# Designing a minibinder against precorrin-2 dehydrogenase

The target is a bacterial precorrin-2 dehydrogenase.

Target sequence: MRYYPVSLDINCRACVVVGGGAVAIRKVNSLLKAGALVTVITPEAAKGLIALAIKGKINLIKRGYKKGDLKGAYLVVSATGEQATNKAVFEEAKKRNALINVVDAPDLCTFIVPSVVDKGSLTIAVSTSGKSPLFAKALREELEKKFGREYAVFTELLGAVRSKLLKEGLDYDKKERVINRLIKSPVLGFLKRGDTCAVEKFLNVIFGKGVTLKKLGVSVKGKA

Starting binder: EEEDEISIRFERDENGNKKALIVNFEGIKDKKNRKLRRRLQEIAKSGKPALFDEAEKIIAKLLS

Structure prediction before any mutation:
């Protein structure tokens, strides 16, 4: 295993993007979606980056990268077309022990971003460890088709049931048995076809009358 | 060798409203936009969010 798979919490973490083109914008938007505090350093900023700066979504430094710019950075992305700049960014990031990804330069990266199926509370990440990004994308597309919206709803349901069982004070073994019973049940199939009555009937078998998806706080809207 | 720098950041409060504007102009010798740069610095120093709509227009002109 060349890369240790993790989910990074970058919310409110200092992230630096060096570069101002279309690739840089995509990286900036991805980091912002995860709640990062993003600084962009570029001598020429595309209109999309200027708009983000005006909205107060990023700190924009309009000039070329210079040594020292990575002070305090947790994570760095270098997306310039200039090899010398990318290499200098990599060297500083290493010295500061910041995570570094230089776009299209695997030897200048200490982390990679997998291909992701994002279904709310359920995430499936596919990585070929940089061997074949196109194959990782193809597998991710197959998984996205196989694991539809009903899996996201089911994950929410399992979470809600777990919370309910914790509040009722069941011991560990009993909680595990109930959760495993739901996992092995036909409930996923019921969710796939939108049969919420069958879901609630099954929940009533486990918990007795009065247990509904609404009471558990589970939304089934937008089901495939 | 000397490179112009324009650094721009809005800070936001807990409700997402713009609270402060921080600007920095270093190494700029160009006289063309001197009045706009002075005005933007005045707005930033004032700390008056009511002037931020004017600041956004100035920023768009300076960075275009």
């Amino acid at each position: 295993m060349r890369y240790y798979p993790v989910s990074l919490d970058i919310n409110c973490r200092a992230c630096v993007v060096v570069g101002g083109g279309a690739v840089a914008i995509r990286k900036v938007n991805s980091l912002l979606k995860a709640g990062a505090l993003v600084t962009v350093i570029t001598p020429e900023a595309a209109k999309g980056l200027i708009a983000l700066a005006i909205k107060g979504k990023i700190n924009l430094i309009k000039r070329g990268y210079k040594k020292g710019d990575l002070k305090g950075a947790y994570l760095v992305v270098s997306a310039t077309g200039e090899q010398a700049t990318n290499k200098a960014v990599f060297e500083e990031a290493k010295k500061r022990n910041a995570l570094i990804n230089v776009v299209d330069a695997p030897d200048l990266c200490t982390f990679i971003v997998p291909s992701v199926v994002d279904k709310g509370s359920l995430t499936i990440a596919v990585s070929t460890s940089g061997k074949s990004p196109l194959f990782a994308k193809a597998l991710r597309e197959e998984l996205e088709k196989k694991f539809g919206r009903e899996y996201a709803v089911f994950t929410e349901l399992l979470g809600a049931v777990r919370s309910k069982l914790l509040k009722e004070g069941l011991d560990y073994d009993k909680k595990e048995r109930v959760i495993n019973r739901l996992i092995k049940s036909p409930v996923l199939g019921f969710l796939k076809r939108g049969d919420t009555c069958a879901v609630e009937k099954f929940l009533n078998v486990i918990f007795g009358k009065g247990v509904t998806l609404k009471k558990l706080g589970v939304s089934v809207k937008g089901k495939a | 060798e000397e490179e112009d720098e324009i650094s721009i950041r809005f800070e936001r409060d807990e409700n997402g409203n713009k609270k402060a504007l921080i600007v920095n102009f270093e190494g700029i010798k160009d006289k063309k936009n001197r009045k706009l740069r002075r005005r933007l610095q005045e707005i930033a120093k004032s700390g008056k969010p009511a002037l931020f709509d004017e600041a956004e227009k100035i920023i768009a002109k300076l960075l275009s």

Every structure here is predicted, and every binding outcome is computed from those structures rather than measured.

## The second helix and second strand

The first candidate swaps leucine 63 to isoleucine in the binder's second helix, where the leucine rests against target Ile50 and Lys62. With this swap in place, predicted binding falls sharply, and the starting design stays. No reliable bound arrangement emerges. Isoleucine is just as hydrophobic but branches closer to the backbone, so it may fit this patch, or the helix itself, less well.

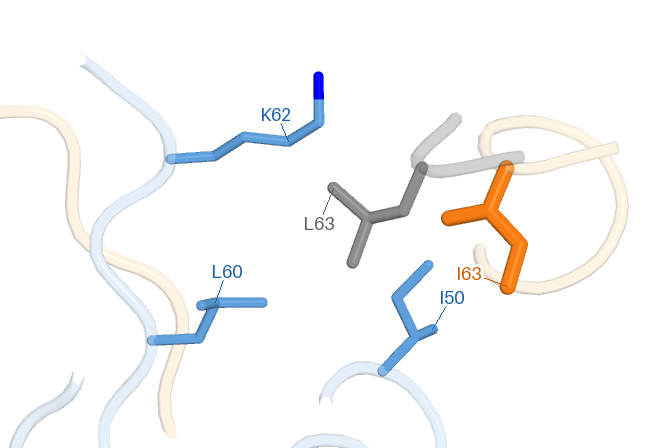
Leucine 63 to isoleucine, laid onto the earlier pose near target Ile50, Leu60 and Lys62, with the old side chain gray, the new one orange and target residues blue. The close-ups each come from a single predicted structure, whose polar contacts are dashed; the text counts only contacts that most of the models share.

Next is glutamate 26 to lysine, in the binder's second strand, where the glutamate has no lasting target contact. Against the starting design, predicted binding is stronger, so this becomes the best design so far. Binder Arg12 gains a hydrogen bond to the backbone of target Gly56. Lys26 itself sits near target Lys66, a like charge that would normally repel it, so its own contacts don't explain the gain.

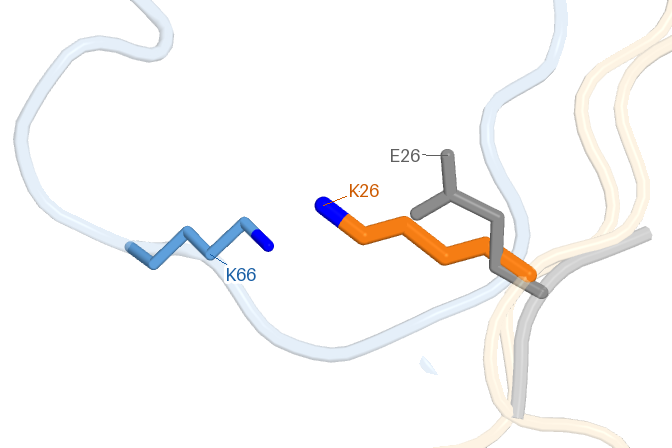
Glutamate 26 to lysine, with target Lys66.

## The first strand

This candidate combines glutamate 5 to tyrosine with isoleucine 8 to tryptophan. Binder Glu5 lies against target Ile61 and Arg63 and forms a salt bridge with the arginine, while binder Ile8 pairs backbone to backbone with target Leu60. The binder bearing both is predicted to stick far worse than the best design so far, and they are dropped. Its placement is uncertain. Removing the charge or adding bulk at the paired strands could each be responsible.

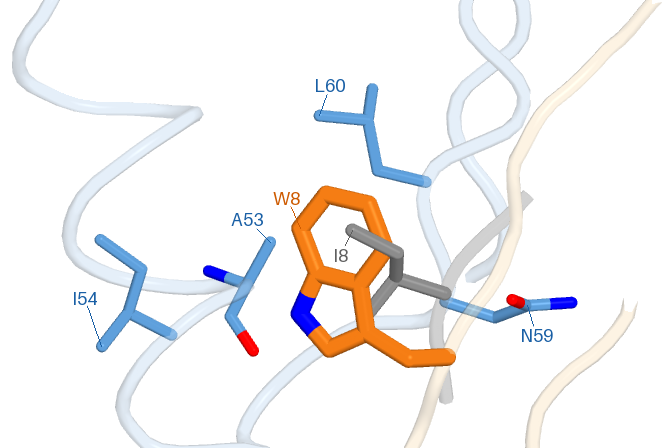
Isoleucine 8 to tryptophan, with target Ala53, Ile54, Asn59 and Leu60.

Now take isoleucine 8 to phenylalanine with arginine 12 to lysine. Ile8 pairs with target Leu60, and Arg12 hydrogen bonds to the backbone of target Lys55 and Gly56. Introduced into the best design so far, the swaps produce a large predicted loss in binding and are discarded. There is no trustworthy complex to inspect. The ring may crowd the strand, or lysine may not reproduce arginine's bonds.

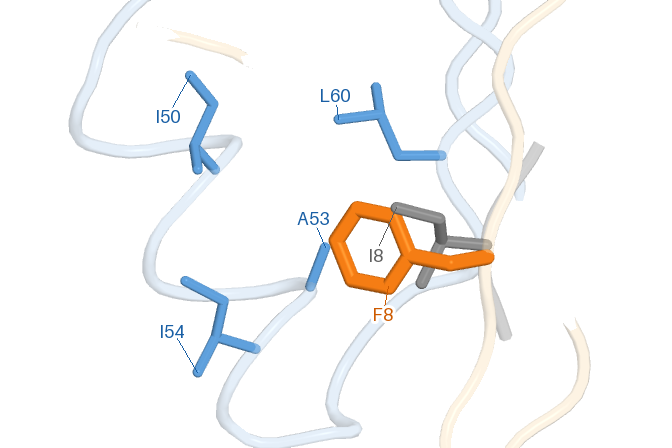
Isoleucine 8 to phenylalanine, with target Ile50, Ala53, Ile54 and Leu60.

Another candidate swaps isoleucine 8 to threonine and arginine 9 to threonine. These neighbors meet target Leu60 and Asn59, respectively. Once both swaps are made, the modelled interaction is severely undermined, with no dependable docking, and neither is kept. Threonine generally suits strands, so the trouble may be lost hydrophobic bulk at position 8 or lost reach at position 9.

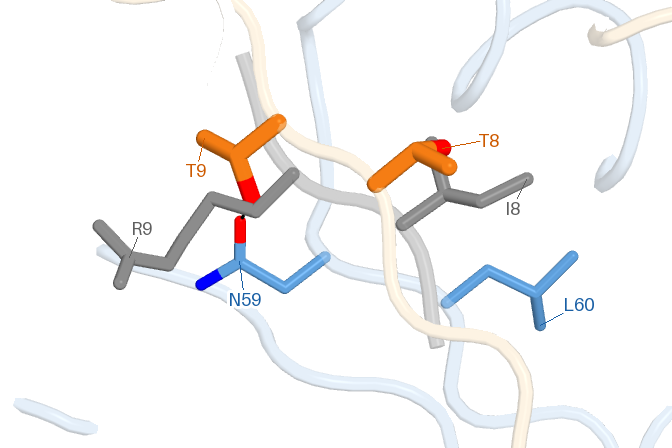
Isoleucine 8 and arginine 9 to threonine, with target Asn59 and Leu60.

Isoleucine 8 to tyrosine comes alone, at the same backbone pairing with target Leu60. Grafting it onto the best design so far greatly loosens the predicted grip, so Ile8 stays. The binder finds no convincing position. Tyrosine can make the same backbone bond, which suggests that the side chain matters by fitting the space that lets the strands meet.

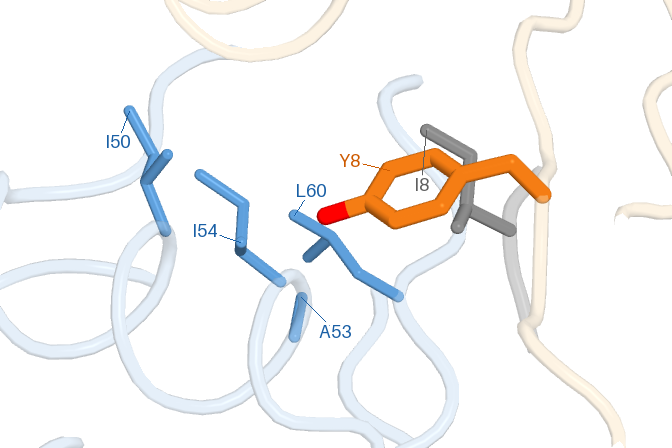
Isoleucine 8 to tyrosine, with target Ile50, Ala53, Ile54 and Leu60.

## The first strand and the helix beside it

Here serine 7 to phenylalanine accompanies leucine 63 to methionine. Binder Ser7 touches target Ile61, and Leu63 touches target Ile50 and Lys62. With both in place, predicted binding falls, and they are set aside. Phe7 reaches target Asn59 as well as Ile61, and Met63 keeps the leucine's partners, but binder Phe10 and Arg12 both lose contact with target Gly56. A small shift along the strand may outweigh the added contact, though either swap could cause it.

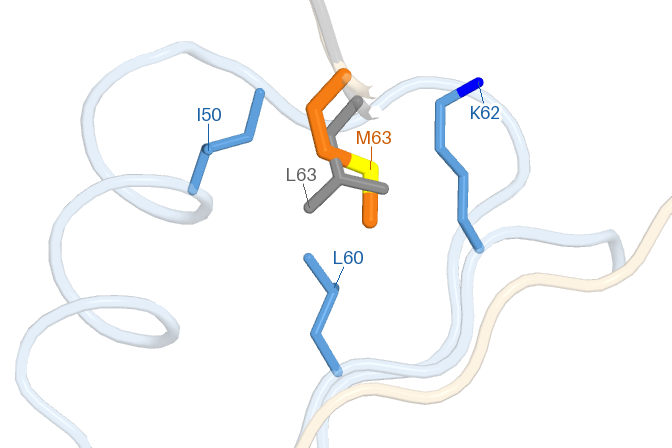
Leucine 63 to methionine, with target Ile50, Leu60 and Lys62.

Further along the strand come phenylalanine 10 to tryptophan and arginine 12 to phenylalanine. Phe10 leans on target Ile54 and Gly56, while Arg12 bonds to the backbone of target Lys55 and Gly56. Compared with the best design so far, the pair is predicted to bind much more strongly, and both swaps join Lys26 as the new best.

Trp10 keeps the Gly56 contact and hydrogen bonds to the backbone of target Ala53 and Ile54. Phe12 gives up the arginine's bonds and lies against Gly56. Carbonyls at a helix end often lack partners, and tryptophan's ring NH can supply one, while glycine leaves room for flat rings to approach. That plausibly explains the gain, but neither swap can be credited alone.

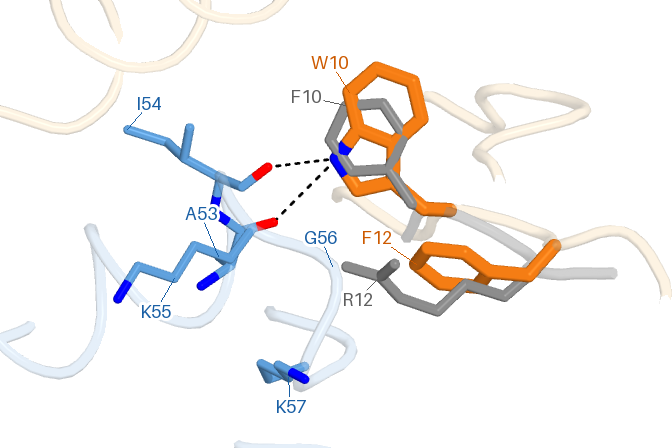
Phenylalanine 10 to tryptophan and arginine 12 to phenylalanine, with target Ala53, Ile54, Lys55, Gly56 and Lys57.

## The loops, helices and strand pairing

The next candidate has aspartate 4 to glycine and glutamate 56 to serine. Asp4, in the binder's opening loop, only grazes target Lys62 and Arg63, and Glu56, in its second helix, rests on target Ile54. The binder bearing these swaps is expected to stick worse than the best design so far, so both are left out.

Gly4 still grazes the same residues, but Ser56 hardly reaches Ile54. Binder Glu3 loses its contact with target Arg63 and its bond to the target Gly64 backbone, although binder Leu63 picks up target Lys62. A floppier loop, a shorter side chain at 56, or both may be to blame.

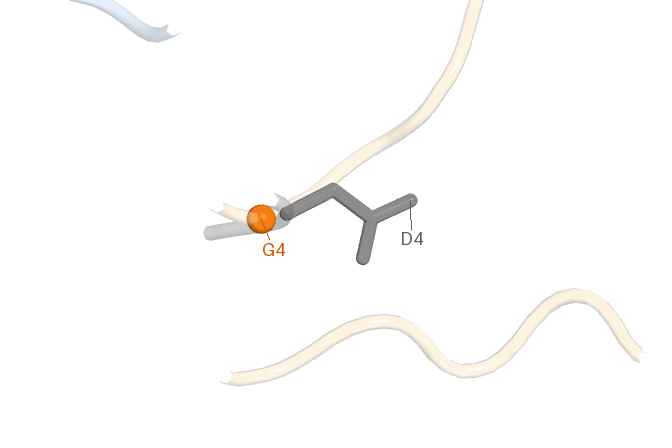
Aspartate 4 to glycine, with no target residue close enough to draw.

Arginine 34 to glutamine alters the binder's first helix, at a residue with no steady target partner. Introduced into the best design so far, it produces essentially no change in predicted binding and is not adopted. Glutamine also makes no lasting contact, which probably explains the tolerance.

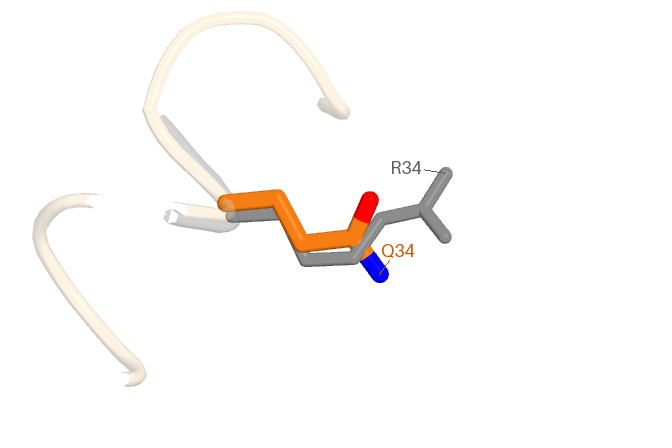
Arginine 34 to glutamine, with no target residue in range.

Isoleucine 8 to alanine returns to the residue paired with target Leu60. Once this swap is made, the computed interaction is badly undermined, and it is rejected. No bound arrangement is credible. Since alanine and tyrosine each do poorly alone, this position seems to need isoleucine's combination of moderate size, hydrophobicity and strand preference.

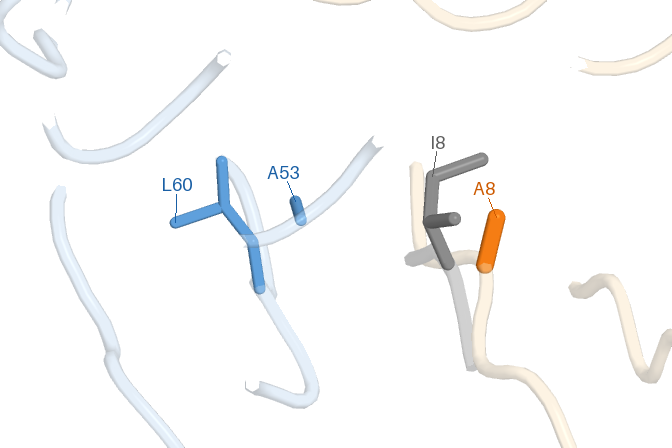
Isoleucine 8 to alanine, with target Ala53 and Leu60.

Aspartate 4 to glutamate lengthens the loop residue that brushes target Lys62 and Arg63. Grafting it onto the best design so far leaves the predicted grip about the same, and Asp4 remains. Glu4 makes similarly faint contact, so the extra reach apparently adds little.

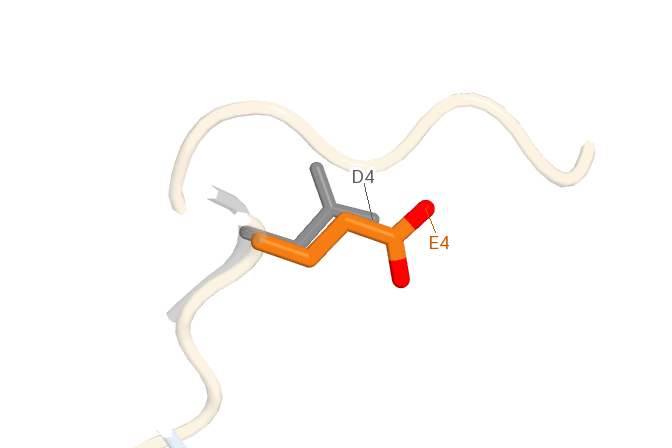
Aspartate 4 to glutamate, with no target residue near enough to show.

Lysine 48 to aspartate reverses a charge in a binder loop that has no stable target contact. With it in place, predicted binding stays roughly level, and it is not carried forward. Asp48 also finds no partner, so this charge probably matters little. Binder Leu63 gains contact with target Lys62, without evident benefit.

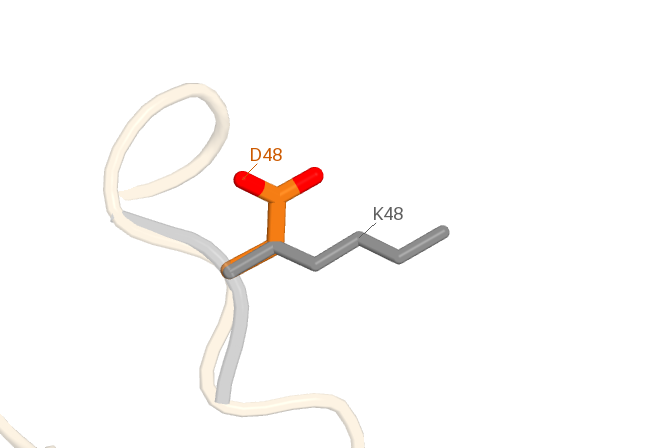
Lysine 48 to aspartate, with no target residue close enough to draw.

Isoleucine 6 to tyrosine comes with leucine 63 to glutamate. Binder Ile6 pairs through its backbone with target Lys62, and Leu63 sits against target Ile50. Relative to the best design so far, predicted binding is far weaker, and both are dropped. The docking is unreliable. A charge against hydrophobic Ile50 is a plausible cause, but so is a bulky ring on the pairing strand.

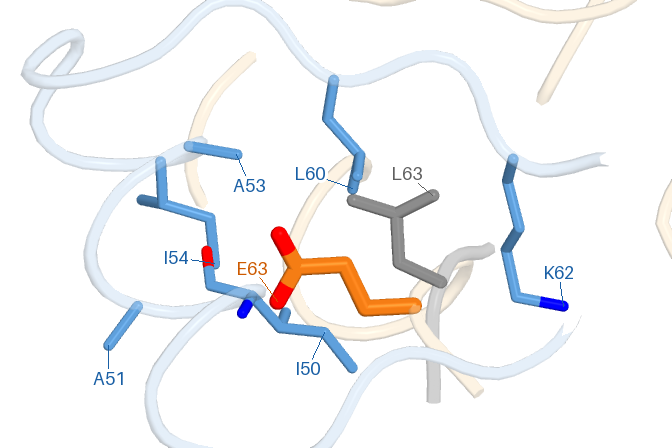
Leucine 63 to glutamate, laid onto the earlier pose near target Ile50, Ile54, Leu60 and Lys62.

Glutamate 5 to aspartate shortens the side chain that lies on target Ile61 and forms the salt bridge with target Arg63. The binder bearing it is predicted to stick much worse than the best design so far, so Glu5 stays. No clear binding position emerges. Charge alone appears insufficient: aspartate may fall short of these partners, and it also suits strands less well.

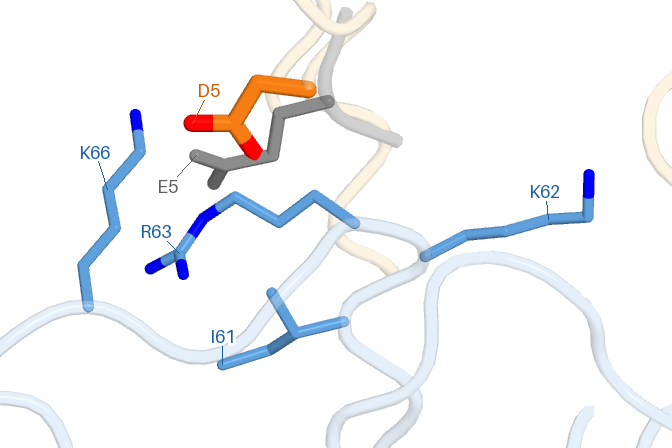
Glutamate 5 to aspartate, with target Ile61, Lys62, Arg63 and Lys66.

Serine 46 to alanine changes a residue in the binder's first helix with no persistent target contact. Introduced into the best design so far, it produces no real change in predicted binding and is not retained. Alanine generally favors helices, but it makes no steady contact either, so it likely offers the interface little.

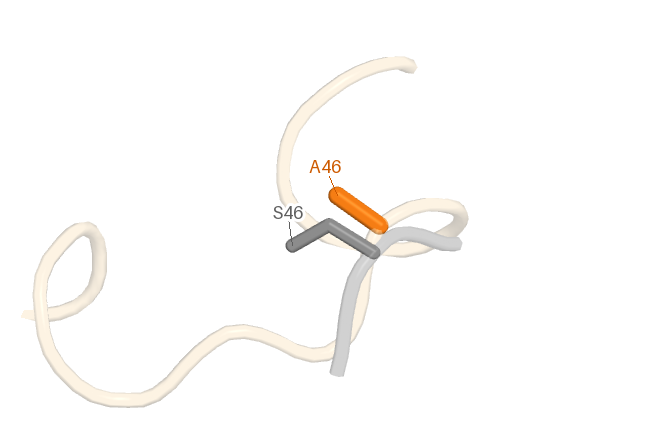
Serine 46 to alanine, with no target residue in range.

## What the target wants

The best design overall carries glutamate 26 to lysine, phenylalanine 10 to tryptophan and arginine 12 to phenylalanine. It is predicted to bind far better than the start, with a confidently modelled interface.

Final binder: EEEDEISIRWEFDENGNKKALIVNFKGIKDKKNRKLRRRLQEIAKSGKPALFDEAEKIIAKLLS

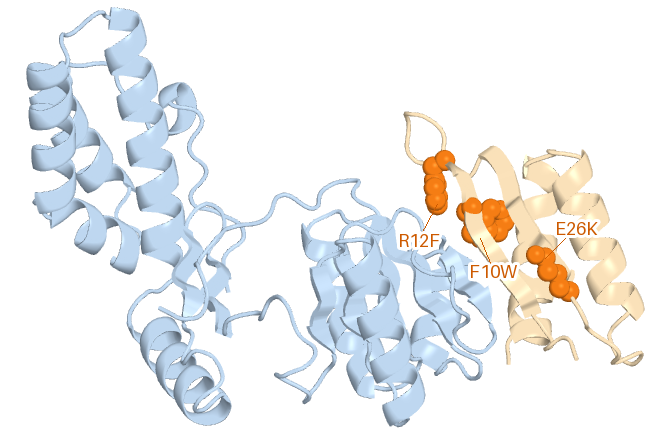
The whole final complex, with the target pale blue, the binder pale orange and the side chains that differ from the start as orange spheres.

The predictions favor a binder strand that pairs with the target's, with Ile6 opposite target Lys62 and Ile8 opposite target Leu60. At one end, they favor the full-length acid Glu5 against target Ile61 and Arg63, supported by binder Glu3. At the other, they favor Trp10 and Phe12 together around target Gly56, with the tryptophan bonding to the backbone of target Ala53 and Ile54.

The binder's second helix completes the interface, with Leu63 on target Ile50, and Glu56 and Ile59 on target Ile54. Lys26 is also favored, for unclear reasons, while the swaps tried at binder positions 34, 46 and 48 make little difference.

The predictions argue against enlarging or shrinking Ile8, shortening Glu5 or replacing Leu63. Even conservative swaps at these positions can carry a large predicted cost.